Client: The target is a DUF2958 domain-containing protein from Caulobacteraceae, with this sequence: MSLRFTVRQLARLHKNWAAMEAARETGGAFDPEPVVKVFTPDAGATWLIAAACPEGRLAFGVADLGQGFVEVGDVDLHELAAVRGRLGLPVEIDRWFRADRSLWTYQRQGAATGRLIT

The starting design is a 72-residue minibinder: SEEAARALEALVAQLKEAIDNGDKEGAREAARRMLEYAPVNDVKYVVLNILKQSFSGERGKAFKKRLMKELQ

In silico complex, binder last:
């Protein structure tokens, strides 16, 4: 099944995308709570998505690809939906995820430990 | 093969649904059926990884701890 966010998740992701673009225009801070957790069942990767473009391709979040680095950056949702691990399984959404830290707090703690702790 | 991958996708969806509902028998059956399409070590990795990764936050972690204990 392809990557599907709920209506409420999409609303939050789109609102955060607008806030991110506004912050980029002014040089201001953008540090929302992530909205959605996505992970590979048959590999070691995890993403926390904080913002997504209403047109459905570009997103922004923090990623741990299983290599000891936790980095904030752009995410291509079409590419994310195509990610497969060693058994050919698509990514999964953690239905229990609720953020308890801001985006950059997740990144700083992940960088300190080498893994994204959610 | 494509057929095996699609079968595994369906079984992983069944596994996640069973885990989310606390259905221990359903989770074990889904995992057992995955063995028809993948080696045991790969199935174990996926099951454990789903359990580890699917429950985050305080409430999710508590639920996972109970479920992991019962799946022993």
């Amino acid at each position: 099944m392809s990557l599907r966010f709920t209506v409420r998740q999409l609303a939050r992701l789109h609102k955060n995308w607008a806030a991110m673009e506004a912050a980029r225009e002014t040089g201001g801070a953008f540090d929302p709570e992530p909205v959605v957790k996505v992970f590979t069942p048959d590999a070691g990767a995890t993403w926390l998505i904080a913002a997504a473009c209403p047109e459905g391709r570009l997103a922004f979040g923090v990623a741990d690809l299983g290599q000891g680095f936790v980095e904030v950056g752009d995410v291509d949702l079409h590419e994310l939906a195509a990610v497969r691990g060693r058994l050919g399984l698509p990514v999964e959404i953690d239905r229990w995820f609720r953020a308890d830290r801001s985006l950059w707090t997740y990144q700083r703690q992940g960088a300190a430990t080498g893994r994204l702790i959610t | 093969s494509e057929e095996a991958a699609r079968a595994l996708e369906a079984l992983v969806a069944q596994l996640k649904e069973a885990i989310d509902n606390g259905d221990k028998e359903g989770a074990r059956e889904a995992a057992r059926r995955m063995l028809e399409y993948a080696p045991v070590n790969d199935v174990k990795y996926v099951v454990l990884n789903i359990l580890k990764q699917s429950f985050s936050g305080e409430r999710g972690k508590a639920f996972k701890k109970r479920l992991m204990k019962e799946l022993q």

Where does it sit on the target?

Consultant: The structures and binding effects here are all model predictions, so experiments might show something different. The binder covers strand residues K37, F39 and T46 of the target, along with two loop stretches, P41 to G44 and R86 to W96. Binder helix 3 lies against the strands and the shorter stretch. Helix 1 follows the longer one, touching target L87 and P90 and forming salt bridges with target R95. The binder's loop after helix 3 and the start of helix 4 reach target W96.

Client: Is the Q53H+S54N mutant predicted to bind more strongly than the starting design?

Consultant: Yes, much more strongly. Both positions lie at the end of binder helix 3. H53 keeps glutamine's contact with target F39 and a hydrogen bond to K37, loses the bond to T46, and adds packing against K37 and D94. Where binder S54 only grazes the surface, N54 rests on target F39 and makes a backbone hydrogen bond to W96. The closer fit probably outweighs some lost helix 1 contacts, though neither substitution can be credited alone. This mutant becomes the parent, the design that further substitutions build on.

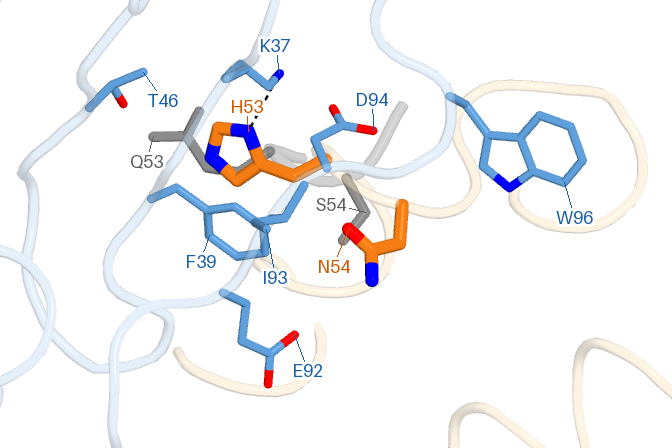
Q53H+S54N near target K37, F39, D94 and W96, with old side chains gray, new ones orange and target residues blue. Throughout, dashed lines are the polar contacts of just the one model drawn; the discussion ignores those that don't recur across predictions.

Client: Does binding survive E9M+H53M intact?

Consultant: No, it is predicted to weaken sharply. In binder helix 1, M9 still touches target P90 and also reaches target M1. Binder M53 keeps only the contact with target F39, losing K37 and D94. Methionine cannot reproduce histidine's hydrogen bond to the lysine, a plausible cause, although the pair leaves the blame unsettled.

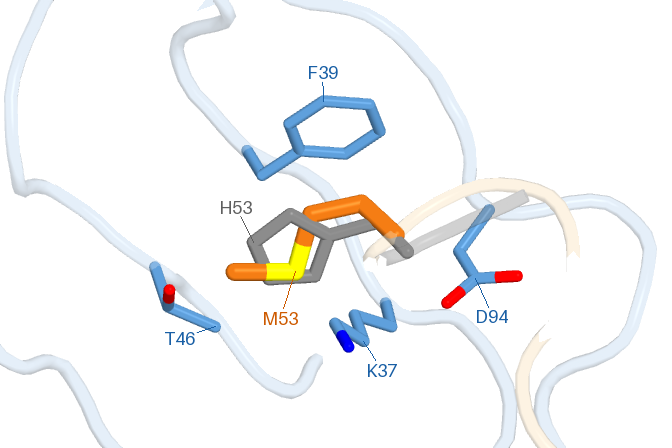
H53M beside target K37, F39, T46 and D94.

Client: Is the K64R mutant worse at binding than the parent?

Consultant: Yes, far worse in the prediction. Neither side chain at this helix 4 position holds a lasting contact with the target, and the charge is unchanged. Binder N54 loses its hold on target F39 and W96, but the contacts don't explain how the substitution brings that about.

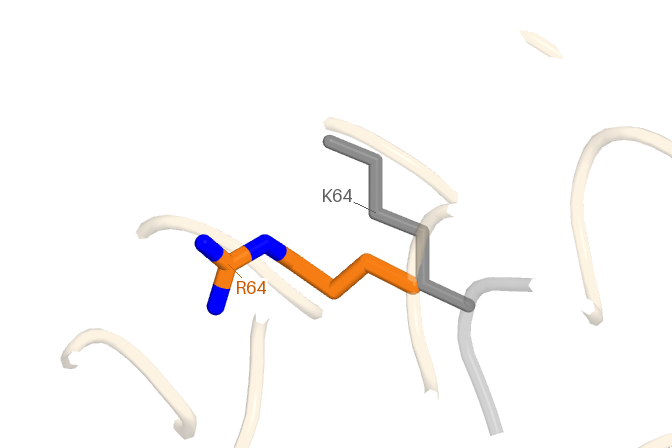
K64R on the binder, with no target residue near enough to show.

Client: Suppose Y45F were present. Would this become a poorer binder?

Consultant: No, it is expected to be about as good as before. In binder helix 3, Y45 lies against target D42 and A43 and hydrogen bonds to the A43 backbone. Phenylalanine lacks the hydroxyl and loses that bond, but keeps the packing and touches target R86. The ring seems to matter more than the hydroxyl. With no clear gain, the parent keeps Y45.

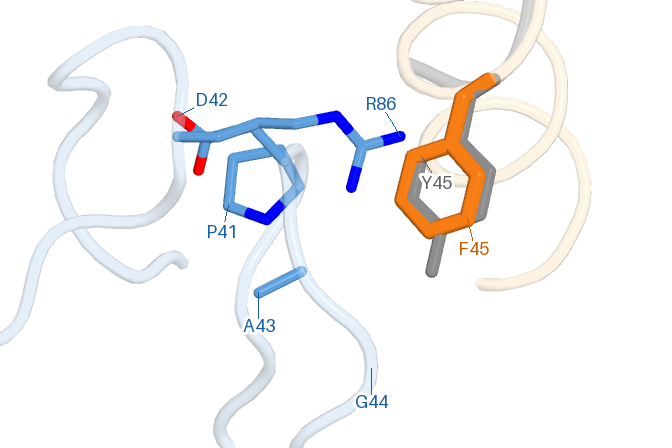
Y45F beside target D42, A43 and R86.

Client: Is H53M alone predicted to strengthen binding?

Consultant: No, predicted binding is much weaker. Binder M53 lies against target K37 and F39 but loses the K37 hydrogen bond and the D94 contact, while binder N54 slips off F39. So this substitution is damaging even without E9M, which suggests that nonpolar contact is not enough between these charged target residues.

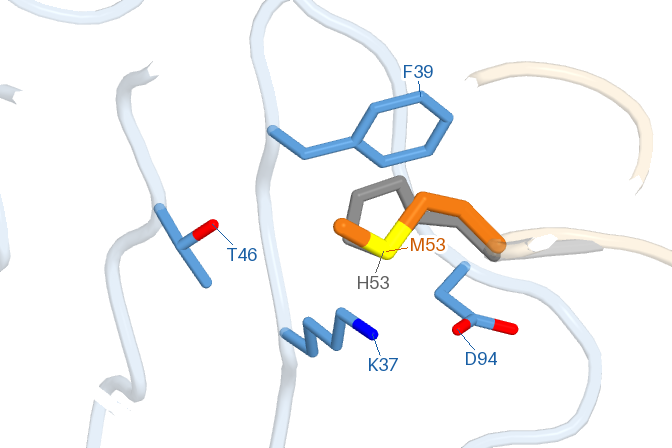
H53M with target K37, F39, T46 and D94 around it.

Client: Does binding hold up under I50Y?

Consultant: No, computed binding falls steeply. Binder I50, in helix 3, presses on target F39, whereas tyrosine only brushes F39, E92 and R95. The longer side chain with its polar tip probably fits poorly where a compact, branched hydrocarbon meets the target's ring. I50 stays.

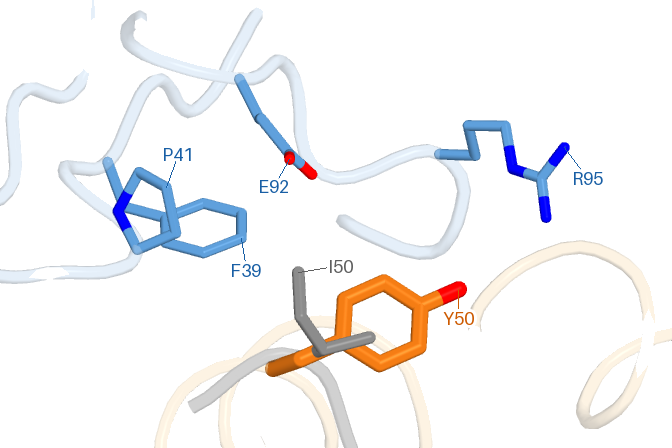
I50Y near target F39, P41, E92 and R95.

Client: Does K24E+F55Y bind worse than the parent?

Consultant: No, it is predicted to bind better. In the binder loop after helix 3, F55 leans on target R95, and tyrosine turns that contact into a hydrogen bond. Binder position 24, in helix 2, makes no lasting target contact with either charge. A polar partner for the arginine is the more visible explanation, but K24E may contribute too. Both substitutions pass into the new parent.

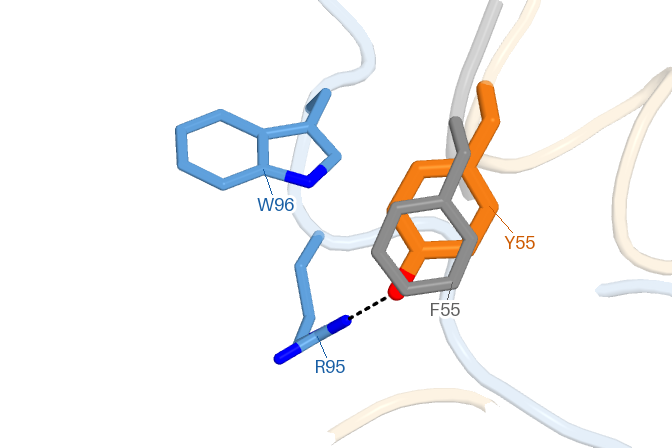
F55Y beside target R95 and W96.

Client: Suppose this new parent carried Y45F. Would it be a poorer binder?

Consultant: No, predicted binding is again comparable. Either ring lies against target D42, A43 and R86. The hydrogen bond to the target A43 backbone goes, and binder N54 gains one to the target R95 backbone. The hydroxyl again looks dispensable, and the parent is unchanged.

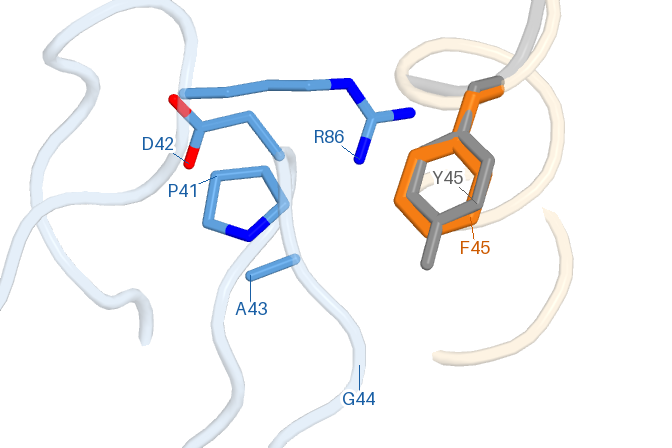
Y45F alongside target P41 to G44 and R86.

Client: Is D20Y+N49I predicted to bind more strongly?

Consultant: No, far more weakly. In binder helix 1, Y20 trades aspartate's salt bridge with target R95 for packing on R95 and W96. In helix 3, N49 hydrogen bonds to the backbone of target T40, P41 and A43, while isoleucine merely rests against F39 and P41. Binder Y55 also loses its bond to R95, although binder E17 gains a salt bridge there. Added packing apparently fails to repay the lost polar contacts, but each substitution's share is unknown.

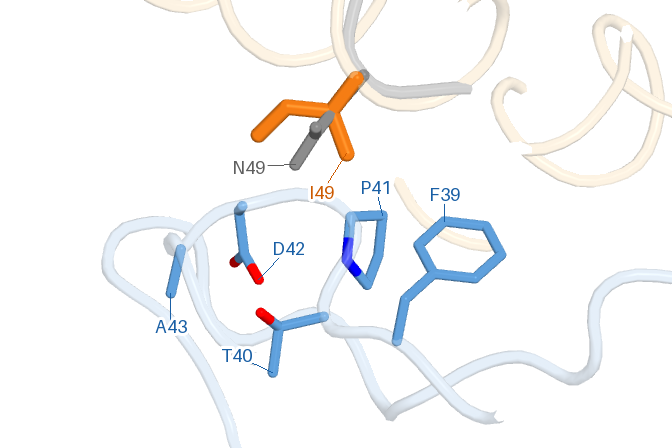
N49I beside target F39, T40, P41 and A43.

Client: Does binding survive H53F intact?

Consultant: No, modelled binding weakens greatly. Binder F53 touches target K37, F39 and D94, and its backbone even bonds to that of target R95. But its ring cannot hydrogen bond to K37. Binder N49 also loses its bonds to target T40 and A43, and binder N54 leaves F39. Together with H53M, this suggests position 53 needs a polar group as well as bulk.

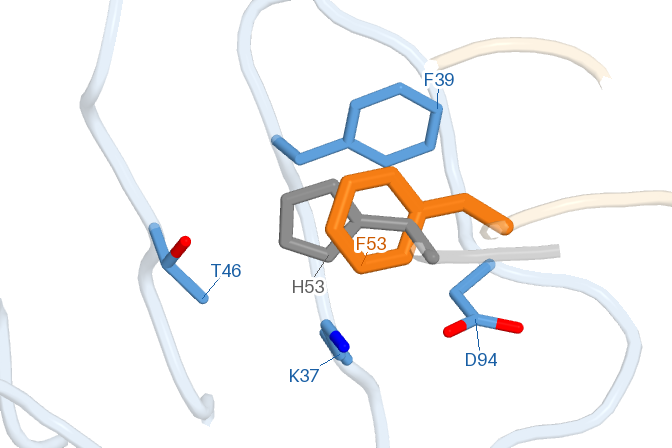
H53F among target K37, F39, T46 and D94.

Client: Is the G57P mutant worse at binding than the parent?

Consultant: No, the prediction is better. Glycine at the start of binder helix 4 has no lasting target contact, whereas proline sits against target W96. Binder S56 joins it there, and binder N54 bonds to the target R95 backbone, though binder N49 loses its bond to target T40. Proline packs well on aromatic rings and often suits a helix's first turn, so it may both add contact and steady this corner. G57P joins the parent.

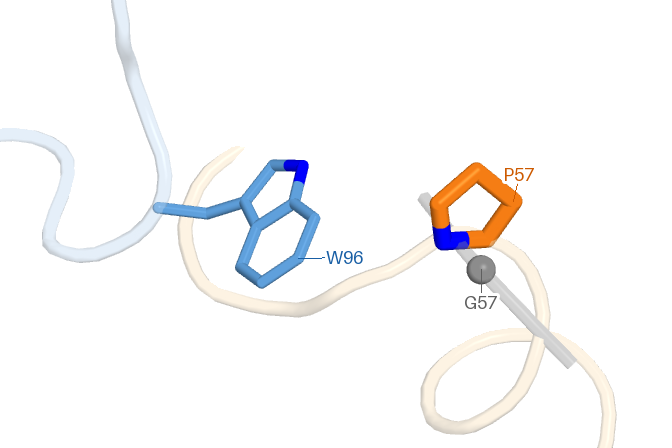
G57P next to target W96.

Client: Would E9V+Y45V make it a poorer binder?

Consultant: Yes, it is predicted to be poorer. Binder V9 touches target P90, as glutamate does. Binder V45, however, only skims target P41, giving up tyrosine's packing on D42 and A43 and its hydrogen bond. Since phenylalanine is tolerated here, losing the ring is the likely cost, though an effect of E9V can't be excluded.

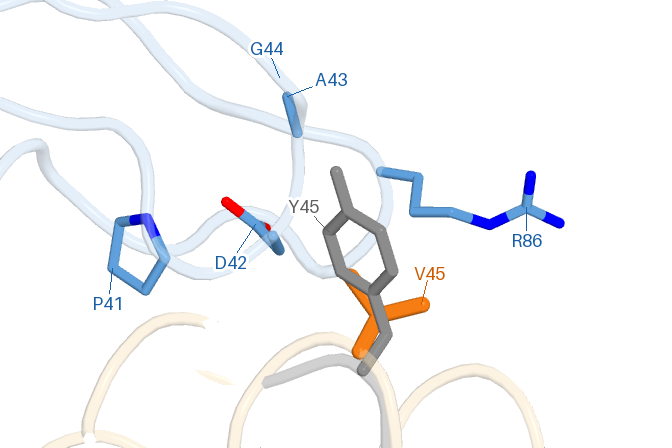
Y45V near target P41, D42, A43 and R86.

Client: Is N54Y expected to bind the target more strongly?

Consultant: No, it is expected to bind much more weakly. Binder Y54 still touches target R95 and makes a backbone hydrogen bond to W96, but it loses asparagine's contact with F39 and its bond to the R95 backbone. Tyrosine may be too large to lie so close to the target's main chain.

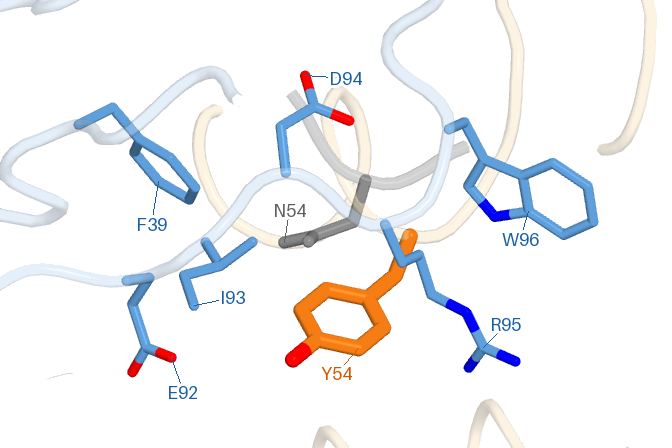
N54Y near target F39, D94, R95 and W96.

Client: Does binding come through L8R+N49D intact?

Consultant: No, predicted binding drops sharply, and the mutant cannot be placed reliably on the target, so its contacts are unknown. In the parent, L8 of helix 1 meets target L87, and N49 bonds to the target P41 backbone. Arginine would put a charge in a nonpolar contact, and aspartate lacks the amide hydrogens to donate to a backbone carbonyl. Either could be responsible.

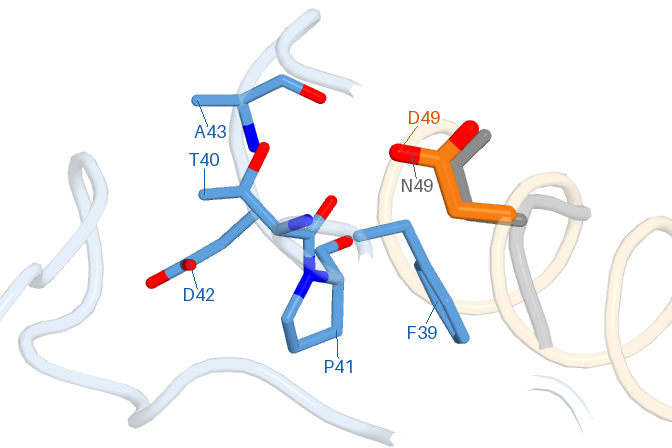
N49D with target F39, T40, P41, D42 and A43.

Client: Is D20E+N49S worse at binding than the parent?

Consultant: Yes, much worse by prediction. Binder E20 preserves the salt bridge with target R95. Binder S49 still touches target P41 but no longer bonds to its backbone, perhaps because serine is too short. Binder N54 also swaps its bond with target R95 for one with W96. Position 49 is the likelier culprit, but it doesn't change alone.

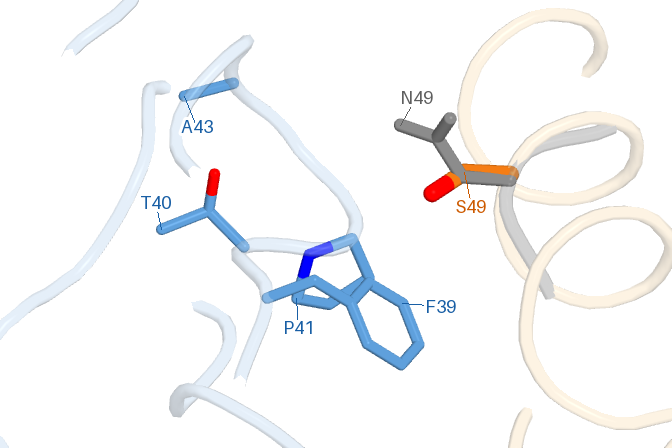
N49S beside target F39, T40, P41 and A43.

Client: Suppose L35A+N54G were present. Would binding be poorer?

Consultant: Yes, it is computed to be far poorer. Without a side chain, binder G54 hardly reaches the target, and its neighbours suffer too: binder I50, H53 and S56 lose contact with target F39, D94 and W96 respectively, though binder Y55 picks up W96. Glycine may loosen the end of helix 3. Binder position 35, in helix 2, has no lasting target contact, but shrinking it could disturb the fold.

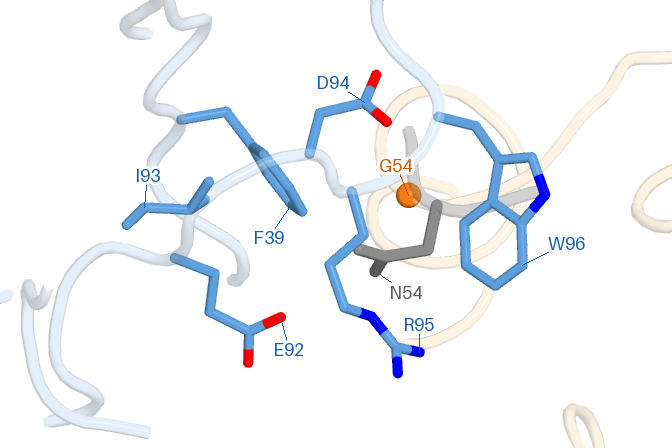
N54G near target F39, D94, R95 and W96.

Client: Which design comes out best overall?

Consultant: The one carrying K24E+Q53H+S54N+F55Y+G57P. It is predicted to bind far better than the start, and its interface is modelled with confidence. Its sequence is: SEEAARALEALVAQLKEAIDNGDEEGAREAARRMLEYAPVNDVKYVVLNILKHNYSPERGKAFKKRLMKELQ

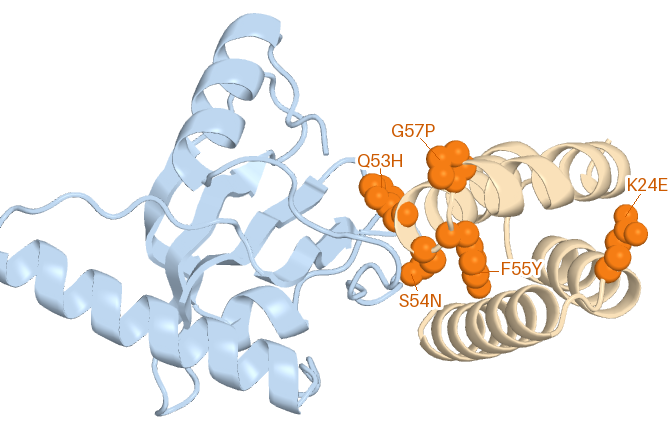
The final complex, with the target pale blue, the binder pale orange and side chains that differ from the start as orange spheres.

Client: So what does this target want from a binder?

Consultant: The predictions favor a helix 3 that combines close packing with well-placed hydrogen bonds. On the binder, that means an aromatic ring at 45 against target D42 and A43, an amide at 49 for the target P41 backbone, and a compact hydrophobic residue at 50 on target F39. Histidine at 53 both packs and bonds to target K37, while asparagine at 54 fits between target F39 and the R95 backbone.

Around that core, they favor proline at binder 57 against target W96. Binder Y55 and D20 give target R95 polar partners, and binder L8 covers target L87, although the evidence for these three, as for N49, comes from paired substitutions.

They disfavor methionine or phenylalanine at 53, tyrosine at 50 or 54, and mutants that remove the ring at 45, the amide at 49 or the side chain at 54. Even the mild-looking K64R fares badly. Above all, they argue against trading hydrogen bonds at binder 49, 53 and 54 for nonpolar bulk.